Target, a periplasmic heavy metal sensor from Acidobacteriaceae: MGRWWDNPEVAKDLNLGNDQKQKMDDIFQQSRLKLIDLHASLQKEEAILDPLISADAPDEGKILAQIDKVAQARAELEKANARMLLSVRQVLTPDQWTKLKAARAERMAAGGPGHGGPEGPE

Starting nanobody (VHH): EVQLVESGGGLVQPGGSLTLSCAASGFIFILYNMAWYRQAPGKKRELVAGVTFLGGTNYMDSVKGRFTISRDNAKNSVYLQMNSLRAEDTAVYYCAAYADADLGGLYWGQGTLVTVSS

The two are predicted to dock like this:
């Protein structure tokens, strides 16, 4: 199973072209390693914070500085993910984008998943 | 790539408890909201509980106070603790993952059956 644009039912509903799917795959592949690295960086900063918080004699200055590092690492991960998703969005036509928004609202309300669920998209 | 695998369903008597688990892979878990949905025979699938990527929780009215959703970002897992189970809780329970910034990315697990019967 791949990303949502690999789902044949979603691709059919949006009338996605093969060129569009390839562009979205290329965008995703280019972003994957950077996202993995940024996620690992966030995990490292969180792991440093844990013992500072749980210490019997906490050091406020160290805790606050480490919270800043965790926040920055999370922001870098979220920004990189947002850049990837915005690039994927730009592959869609305005009509496809409007259809995607409407389909998501219906799937969330009706519980008919597009991928990985027994009902799938209808 | 994207997989959500539920476990923990089974047969339980009214008033009993179950813990459902959902193991996620193929996406960056901490960027996604997680939810449990359920579908009883002949009924529409309904949202049971959700937990946002920042940890905020929400519940449908009929399960509030009885069910607790939680997530463990280190284990890429989400859980549903179900207490004081009732016959009307009988359903197939589905794990779902979604993000506001990824409108096409609504992913579902295969489901785990919960039966509440005397």
């Amino acid at each position: 199973m791949g990303r949502w644009w690999d789902n044949p039912e979603v691709a059919k509903d949006l009338n996605l072209g093969n060129d569009q799917k390839q562009k979205m795959d290329d965008i995703f592949q280019q972003s994957r390693l950077k996202l993995i690295d940024l996620h690992a960086s966030l995990q490292k900063e969180e792991a440093i914070l844990d013992p500072l918080i749980s210490a019997d004699a906490p050091d406020e200055g160290k805790i606050l500085a480490q919270i800043d590092k965790v926040a920055q690492a999370r922001a870098e991960l979220e920004k990189a993910n947002a850049r990837m998703l915005l690039s994927v969005r730009q592959v869609l036509t305005p009509d496809q984008w409007t259809k995607l928004k409407a389909a998501r609202a219906e799937r969330m309300a009706a519980g008919g998943p597009g991928h990985g669920g027994p009902e799938g998209p209808e | 790539e994207v997989q959500l695998v539920e476990s923990g369903g089974g047969l339980v008597q009214p008033g009993g408890s179950l813990t459902l688990s959902c193991a996620a892979s193929g996406f960056i878990f901490i960027l996604y909201n997680m939810a449990w949905y359920r579908q009883a025979p002949g009924k529409k699938r309904e949202l049971v509980a959700g937990v946002t990527f920042l940890g905020g929780t929400n519940y449908m009215d009929s399960v509030k106070g009885r069910f607790t959703i939680s997530r463990d970002n280190a284990k890429n897992s989400v859980y549903l603790q179900m207490n004081s189970l009732r016959a009307e809780d009988t359903a197939v329970y589905y794990c779902a993952a979604y993000a506001d910034a990824d409108l096409g990315g609504l992913y579902w697990g295969q489901g785990t059956l919960v039966t509440v019967s005397s």

The site is mostly helical. The binder's CDR1 loop lies against target Leu35, His39, Leu77 and Asn81, while CDR3 reaches the target's N-terminus, Leu85 and the stretch from Trp97 to Met108. Both chains are numbered sequentially, without an antibody numbering scheme. All structures and outcomes here are computed predictions, plausible but untested by experiment. Each variant is built on and compared with the best design so far, called the parent.

## Variant 1: position 101

The edit is alanine 101 to leucine, in CDR3, where the alanine only grazes target Leu85. The calculation favors this variant, and it becomes the parent. The binder shifts, and its new leucine rests against target Ala82. The longer nonpolar side chain probably fills space that a methyl group cannot reach.

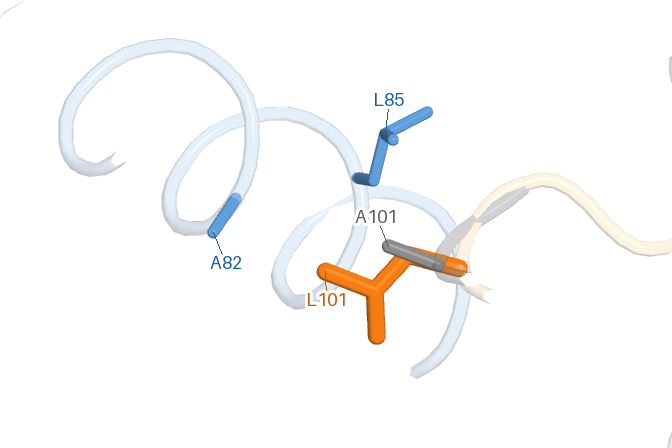
Alanine 101 (gray) to leucine (orange), with target Ala82 and Leu85 in blue. In every panel, a dashed line is a polar contact in that particular model; the text follows the consensus of the predictions, so the two can differ.

## Variant 2: position 31

In CDR1, leucine 31 to isoleucine alters a residue lying against target Leu77 and Asn81. The variant is expected to be a weaker binder and is set aside. Isoleucine keeps both partners, and binder Ile30 even gains target His39, so the contacts do not explain the loss. Branching nearer the backbone may fit less comfortably here.

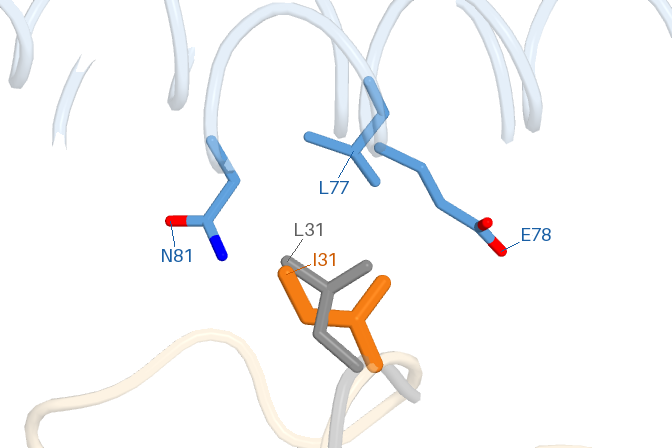
Leucine 31 to isoleucine, beside target Leu77, Glu78 and Asn81.

## Variant 3: position 28

Isoleucine 28 to leucine changes the CDR1 side chain that meets target Leu35, His39 and Leu77. The calculation has no clear preference, so the parent stays. Leucine holds the last two contacts and loses Leu35, which suggests that this position tolerates some variation in aliphatic shape.

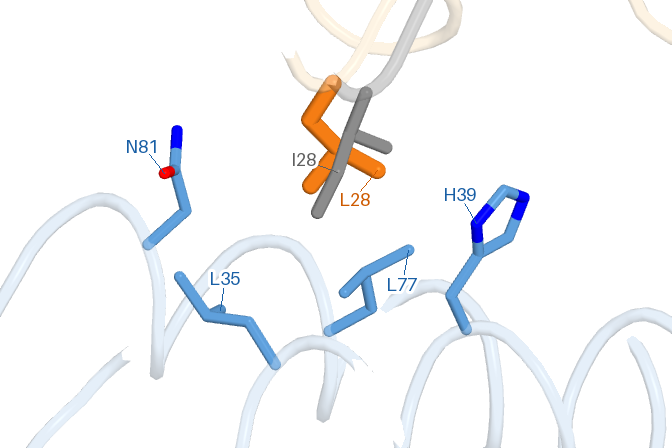
Isoleucine 28 to leucine, with target Leu35, His39, Leu77 and Asn81.

## Variant 4: positions 30 and 105

This variant pairs isoleucine 30 to glutamate in CDR1 with glycine 105 to asparagine in CDR3. The isoleucine contacts target Leu77, and the glycine brushes target Trp4. Predicted binding is about the same, and neither edit is kept.

In a shifted pose, Glu30 hydrogen-bonds to target His39 but sits near the like charge of target Glu46. Asn105 bonds to the backbone of target Gly2, while binder Asp102 loses its hydrogen bond to Trp4. These gains and costs may cancel.

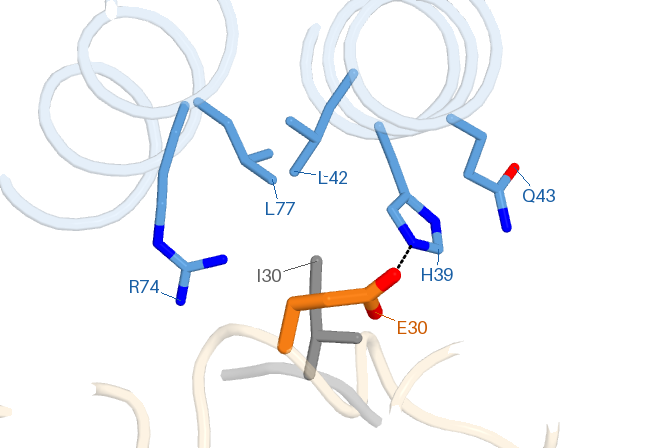
Isoleucine 30 to glutamate, among target His39, Leu42, Gln43, Arg74 and Leu77.

## Variant 5: positions 31 and 104

Leucine 31 to isoleucine is combined with glycine 104 to tyrosine. The leucine meets target Leu77 and Asn81, and the CDR3 glycine skims target Trp4, Leu100 and Arg104. The pair is strongly disfavored by the calculation and is dropped. No reliable pose emerges. The isoleucine is already unfavorable alone, and a tyrosine ring may add crowding or prevent a bend that glycine allows.

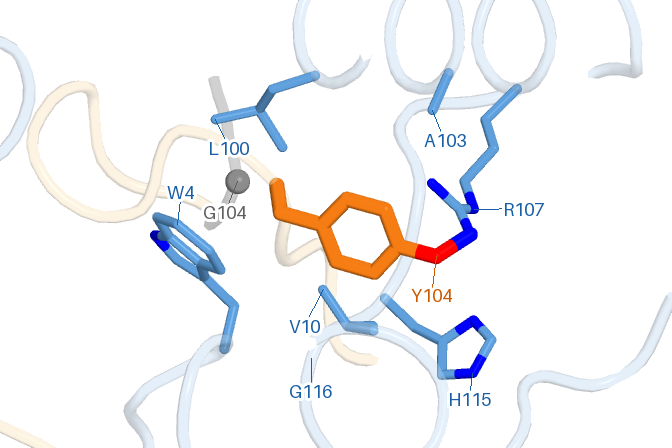
Glycine 104 to tyrosine, near target Trp4, Val10, Leu100, Ala103 and Arg107.

## Variant 6: positions 103 and 105

The edits are leucine 103 to proline and glycine 105 to asparagine, both in CDR3. The leucine lies against target Trp97, Leu100, Lys101 and Arg104, its backbone bonding to that arginine, and the glycine just reaches target Trp4. This variant is expected to be a much stronger binder and becomes the parent.

The pose shifts. Pro103 keeps the first three contacts and makes a backbone hydrogen bond to target Arg107. Asn105 settles against target Gly2 and Trp4, and both it and binder Tyr107 bond to the Gly2 backbone, although binder Asp102 loses its bonds to Trp4 and Arg104. Proline may stiffen the loop in a useful shape while asparagine secures the target's N-terminus, but neither edit is tested alone.

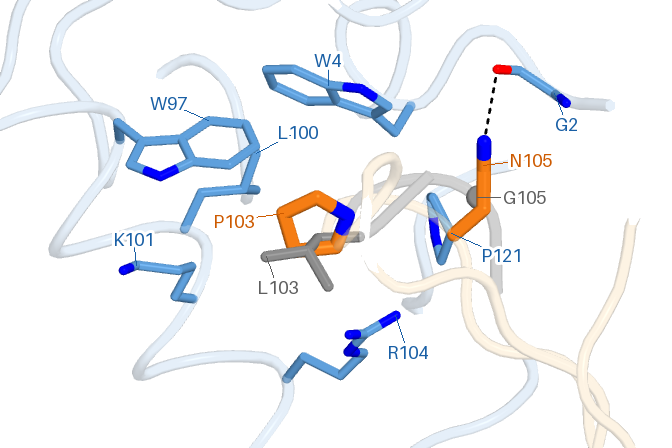
Leucine 103 to proline and glycine 105 to asparagine, with target Gly2, Trp4, Trp97, Leu100, Lys101 and Arg104.

## Variant 7: positions 28 and 103

Isoleucine 28 to tyrosine accompanies proline 103 to glutamate. The isoleucine touches target Leu35, His39 and Leu77, and the proline covers target Trp97, Leu100 and Lys101. The calculation strongly disfavors the variant, leaving the parent in place. The binder adopts a different pose, with Tyr28 on target Ile36 and Glu103 scarcely reaching target Gly2 and Trp4. Extra bulk at one largely nonpolar patch, charge at the other, or both may displace it.

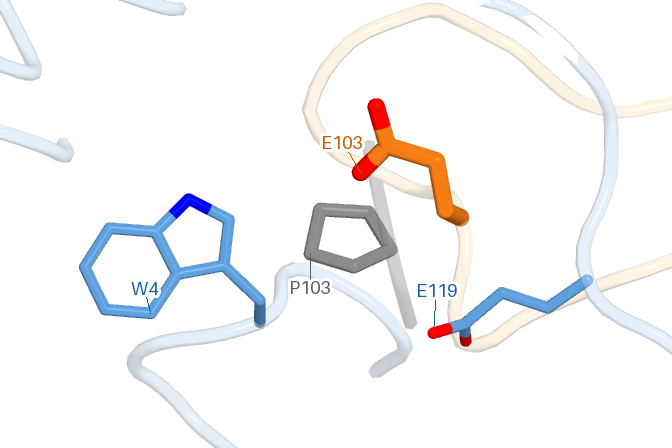
Proline 103 to glutamate near target Trp4 and Glu119, with the parent overlaid on the variant's pose.

## Variant 8: positions 27 and 98

Here the edits are phenylalanine 27 to tryptophan in CDR1 and tyrosine 98 to lysine in CDR3. The phenylalanine has only a glancing contact with target Met1, whereas the tyrosine rests on target Arg104 and Met108. A much weaker binder is expected, and the parent is retained. The model cannot place the variant with confidence. Lysine would bring positive charge near the arginine, though the larger tryptophan could also be responsible.

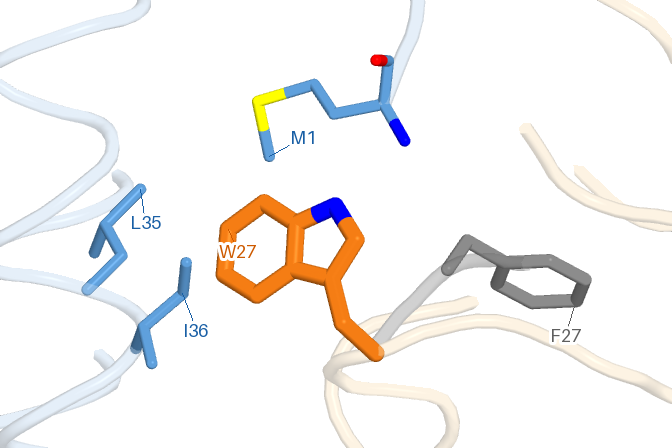
Phenylalanine 27 to tryptophan, overlaid on the parent's pose beside target Met1, Leu35 and Ile36.

## Variant 9: positions 98 and 100

Tyrosine 98 to phenylalanine removes a hydroxyl from the ring on target Arg104 and Met108, and aspartate 100 to serine removes a charge at the fringe of that arginine. The variant is disfavored by the calculation and is not kept. Phe98 retains only Met108, Ser100 stays marginal, and binder Pro103 picks up contact with Arg104. Losing either the tyrosine's contact with the arginine or the aspartate's attraction to it could account for the result.

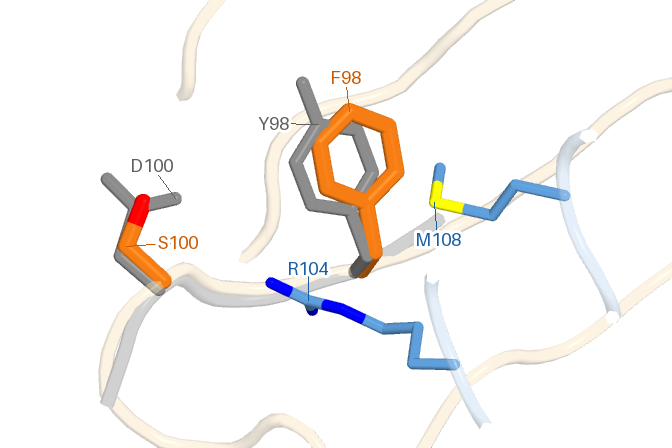
Tyrosine 98 to phenylalanine and aspartate 100 to serine, with target Arg104 and Met108.

## Variant 10: positions 30 and 101

Isoleucine 30 to tyrosine and leucine 101 to tryptophan introduce aromatic rings. The isoleucine sits on target Leu77, and the leucine on target Ala82 and Leu85. The calculation strongly disfavors this combination, so the parent stands. Without a dependable pose the cause is uncertain, but either ring may be too large to lie against the target helix.

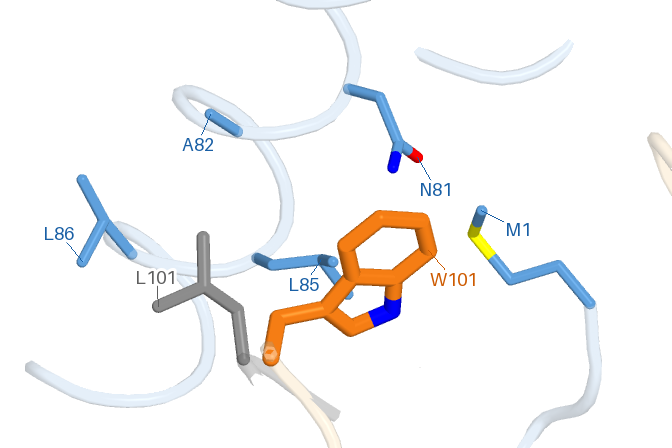
Leucine 101 to tryptophan, superposed on the parent's pose near target Asn81, Ala82, Leu85 and Leu86.

## Variant 11: positions 98 and 101

Tyrosine 98 to phenylalanine now comes with leucine 101 to asparagine. In the parent, the tyrosine meets target Arg104 and Met108, and the leucine meets target Ala82 and Leu85. The variant is expected to bind far more weakly and is discarded. Its placement is unresolved. A polar amide probably suits the leucine's nonpolar patch poorly, although the missing hydroxyl may contribute.

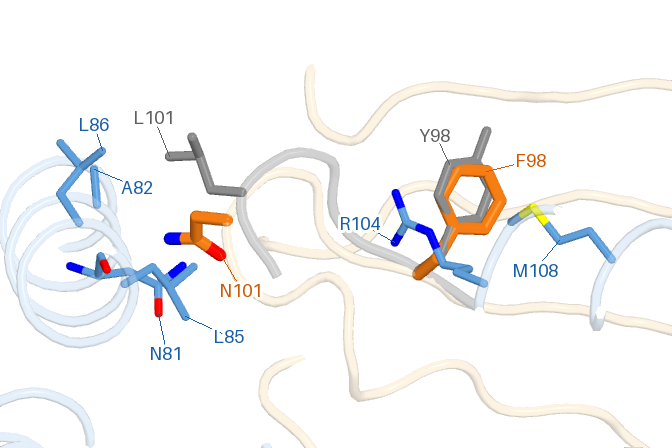
Leucine 101 to asparagine and tyrosine 98 to phenylalanine, overlaid on the parent's pose with target Ala82, Leu85, Arg104 and Met108.

## Variant 12: positions 31 and 104

The edits are leucine 31 to histidine and glycine 104 to valine. The leucine contacts target Leu77, Glu78 and Asn81, while the glycine lightly touches target Trp4, Leu100 and Arg107. The calculation heavily disfavors the pair, and the parent is unchanged. No trustworthy pose is found. As in variant 5, altered packing at binder position 31 or a side chain at 104 may be at fault.

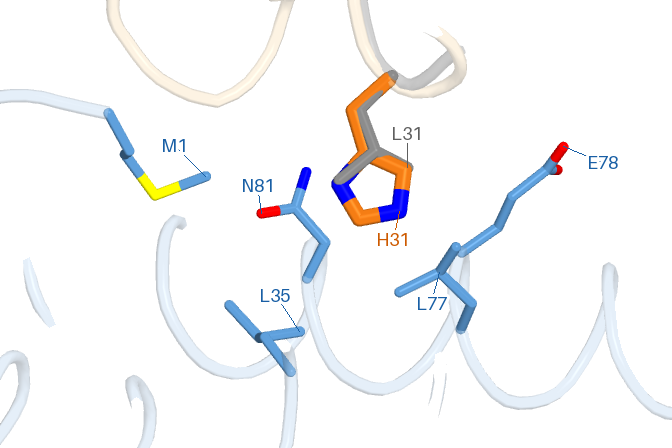
Leucine 31 to histidine, superposed on the parent's pose with target Leu35, Leu77, Glu78 and Asn81.

## Variant 13: positions 101 and 105

Leucine 101 to phenylalanine is paired with asparagine 105 to glutamine. The leucine lies on target Ala82 and Leu85, and the asparagine touches target Trp4 and bonds to the target's Gly2 backbone. Expected binding is much weaker, so neither edit carries forward. The model gives no secure arrangement to inspect. The ring may crowd the helix, or the longer amide may overshoot its backbone partner.

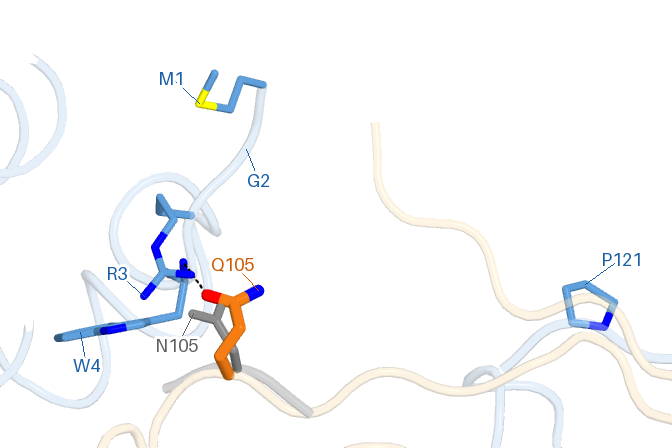
Asparagine 105 to glutamine, beside target Met1, Gly2, Arg3 and Trp4.

## Variant 14: positions 99 and 106

Alanine 99 to glutamine and leucine 106 to glutamate both fall in CDR3. The alanine's backbone bonds to target Arg104, and the leucine lies across target Arg104, Arg107 and Met108. The variant is favored by the calculation and becomes the parent.

Glu106 forms salt bridges with both arginines while still resting on Arg107 and Met108. Gln99 keeps the backbone bond and adds a hydrogen bond to target Asn81. The backbones of binder Asp102 and Pro103 also gain bonds to Arg104. Complementary charge and the added polar contacts probably help, though the two edits share the credit.

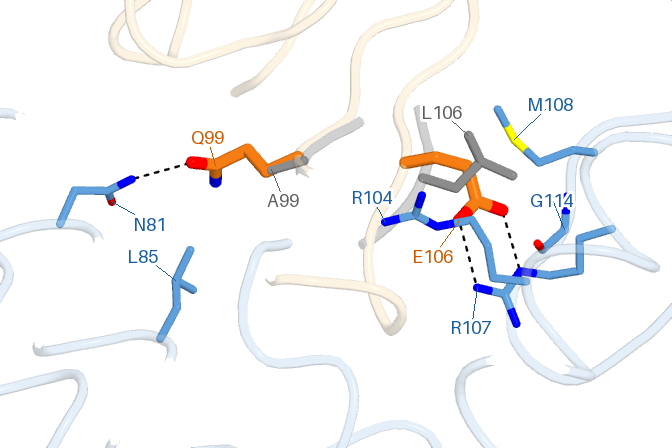
Leucine 106 to glutamate and alanine 99 to glutamine, with target Asn81, Leu85, Arg104, Arg107 and Met108.

## Variant 15: positions 98 and 103

Tyrosine 98 to glutamate is joined by proline 103 to leucine. The tyrosine contacts target Arg104 and Met108. The proline covers target Trp97, Leu100, Lys101 and Arg104, with backbone bonds to Arg104 and Arg107. The result is expected to be a weaker binder, and the parent stays.

In a shifted pose, Glu98 makes a salt bridge with Arg104 but gives up Met108. Leu103 covers the same patch as proline, yet it and binder Gln99 lack their former backbone bonds to Arg104. The new charge pair apparently fails to offset these losses.

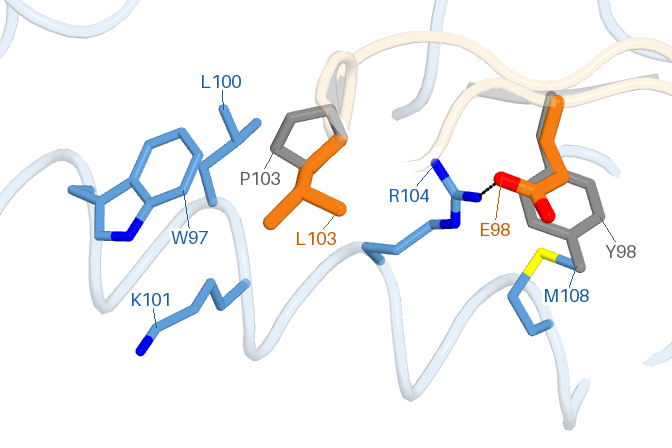
Proline 103 to leucine and tyrosine 98 to glutamate, with target Trp97, Leu100, Lys101, Arg104 and Met108.

## Variant 16: positions 30 and 105

This variant carries isoleucine 30 to leucine and asparagine 105 to glutamate. The isoleucine meets target Arg74 and Leu77, and the asparagine's side chain engages target Gly2 and Trp4. The calculation neither favors nor disfavors it appreciably, so the parent is kept.

Leu30 retains only Leu77, and Glu105 trades the asparagine's side-chain contacts for a salt bridge with target Arg3. Binder Gln99 gains target Leu85, and binder Asp102 bonds to Trp4 again. The exchanges seem to balance.

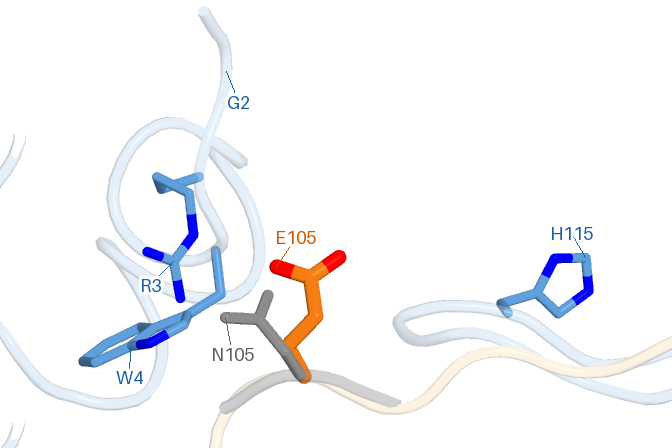
Asparagine 105 to glutamate, near target Gly2, Arg3, Trp4 and His115.

## Variant 17: position 106

Glutamate 106 to tyrosine replaces the residue that pairs with target Arg104 and Arg107 and touches target Met108. The calculation disfavors the edit, and it is not adopted. Tyrosine lies against all three residues but cannot form salt bridges. Binder Arg45 and Asp102 lose hydrogen bonds to Arg107 and Arg104, respectively, and binder Tyr98 loses Met108. This single edit suggests that negative charge serves better here than aromatic bulk.

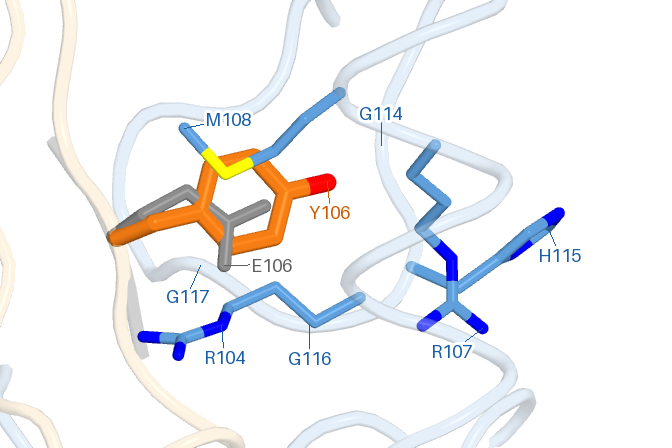
Glutamate 106 to tyrosine, with target Arg104, Arg107, Met108 and Gly114 through Gly117.

## The resulting design

Variant 14 is the best overall and is expected to be a much stronger binder than the starting nanobody. It carries alanine 99 to glutamine, alanine 101 to leucine, leucine 103 to proline, glycine 105 to asparagine and leucine 106 to glutamate. Its interface is predicted with confidence.

Final sequence: EVQLVESGGGLVQPGGSLTLSCAASGFIFILYNMAWYRQAPGKKRELVAGVTFLGGTNYMDSVKGRFTISRDNAKNSVYLQMNSLRAEDTAVYYCAAYQDLDPGNEYWGQGTLVTVSS

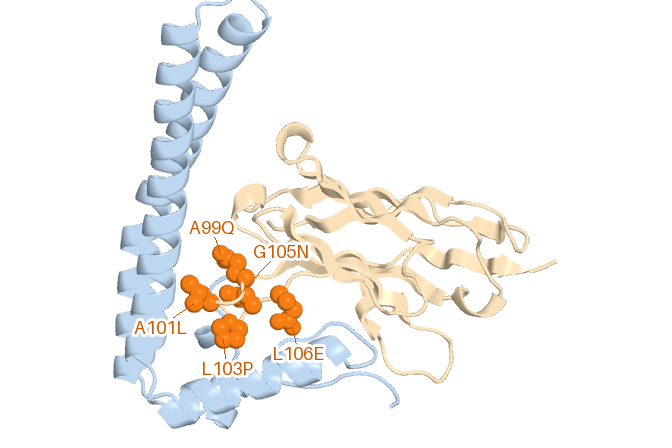
The whole final complex, with the target pale blue, the binder pale orange and side chains that differ from the start as orange spheres.

## What the predictions favor

CDR3 carries most of the modelled interface. Around target Arg104, Arg107 and Met108, the predictions favor a binder with glutamate at 106 for charge pairing, tyrosine at 98 for packing, and a loop backbone positioned for hydrogen bonds. They favor leucine at 101 against target Ala82 and Leu85. Proline at 103 on the target's Trp97 patch and amides at 99 and 105 belong to the best combination, although each is supported only by paired edits and 105 appears to accept glutamate too.

CDR1 supplies aliphatic side chains around target Leu77, with leucine preferred at binder position 31 and more latitude at 28 and 30. Binder Phe53 on target Glu78, and framework Tyr37 and Trp108 on target Met108, add contacts that no variant tests.

The predictions disfavor variants with large rings at binder positions 28, 30 or 101, a polar residue at 101, a charge at 103, or a substitute for binder Tyr98 or Gly104. These cautions all come from paired edits, so individual blame is uncertain. Overall, they favor medium-sized nonpolar side chains on the target's hydrophobic patches and an acid that reaches its arginines without giving up packing.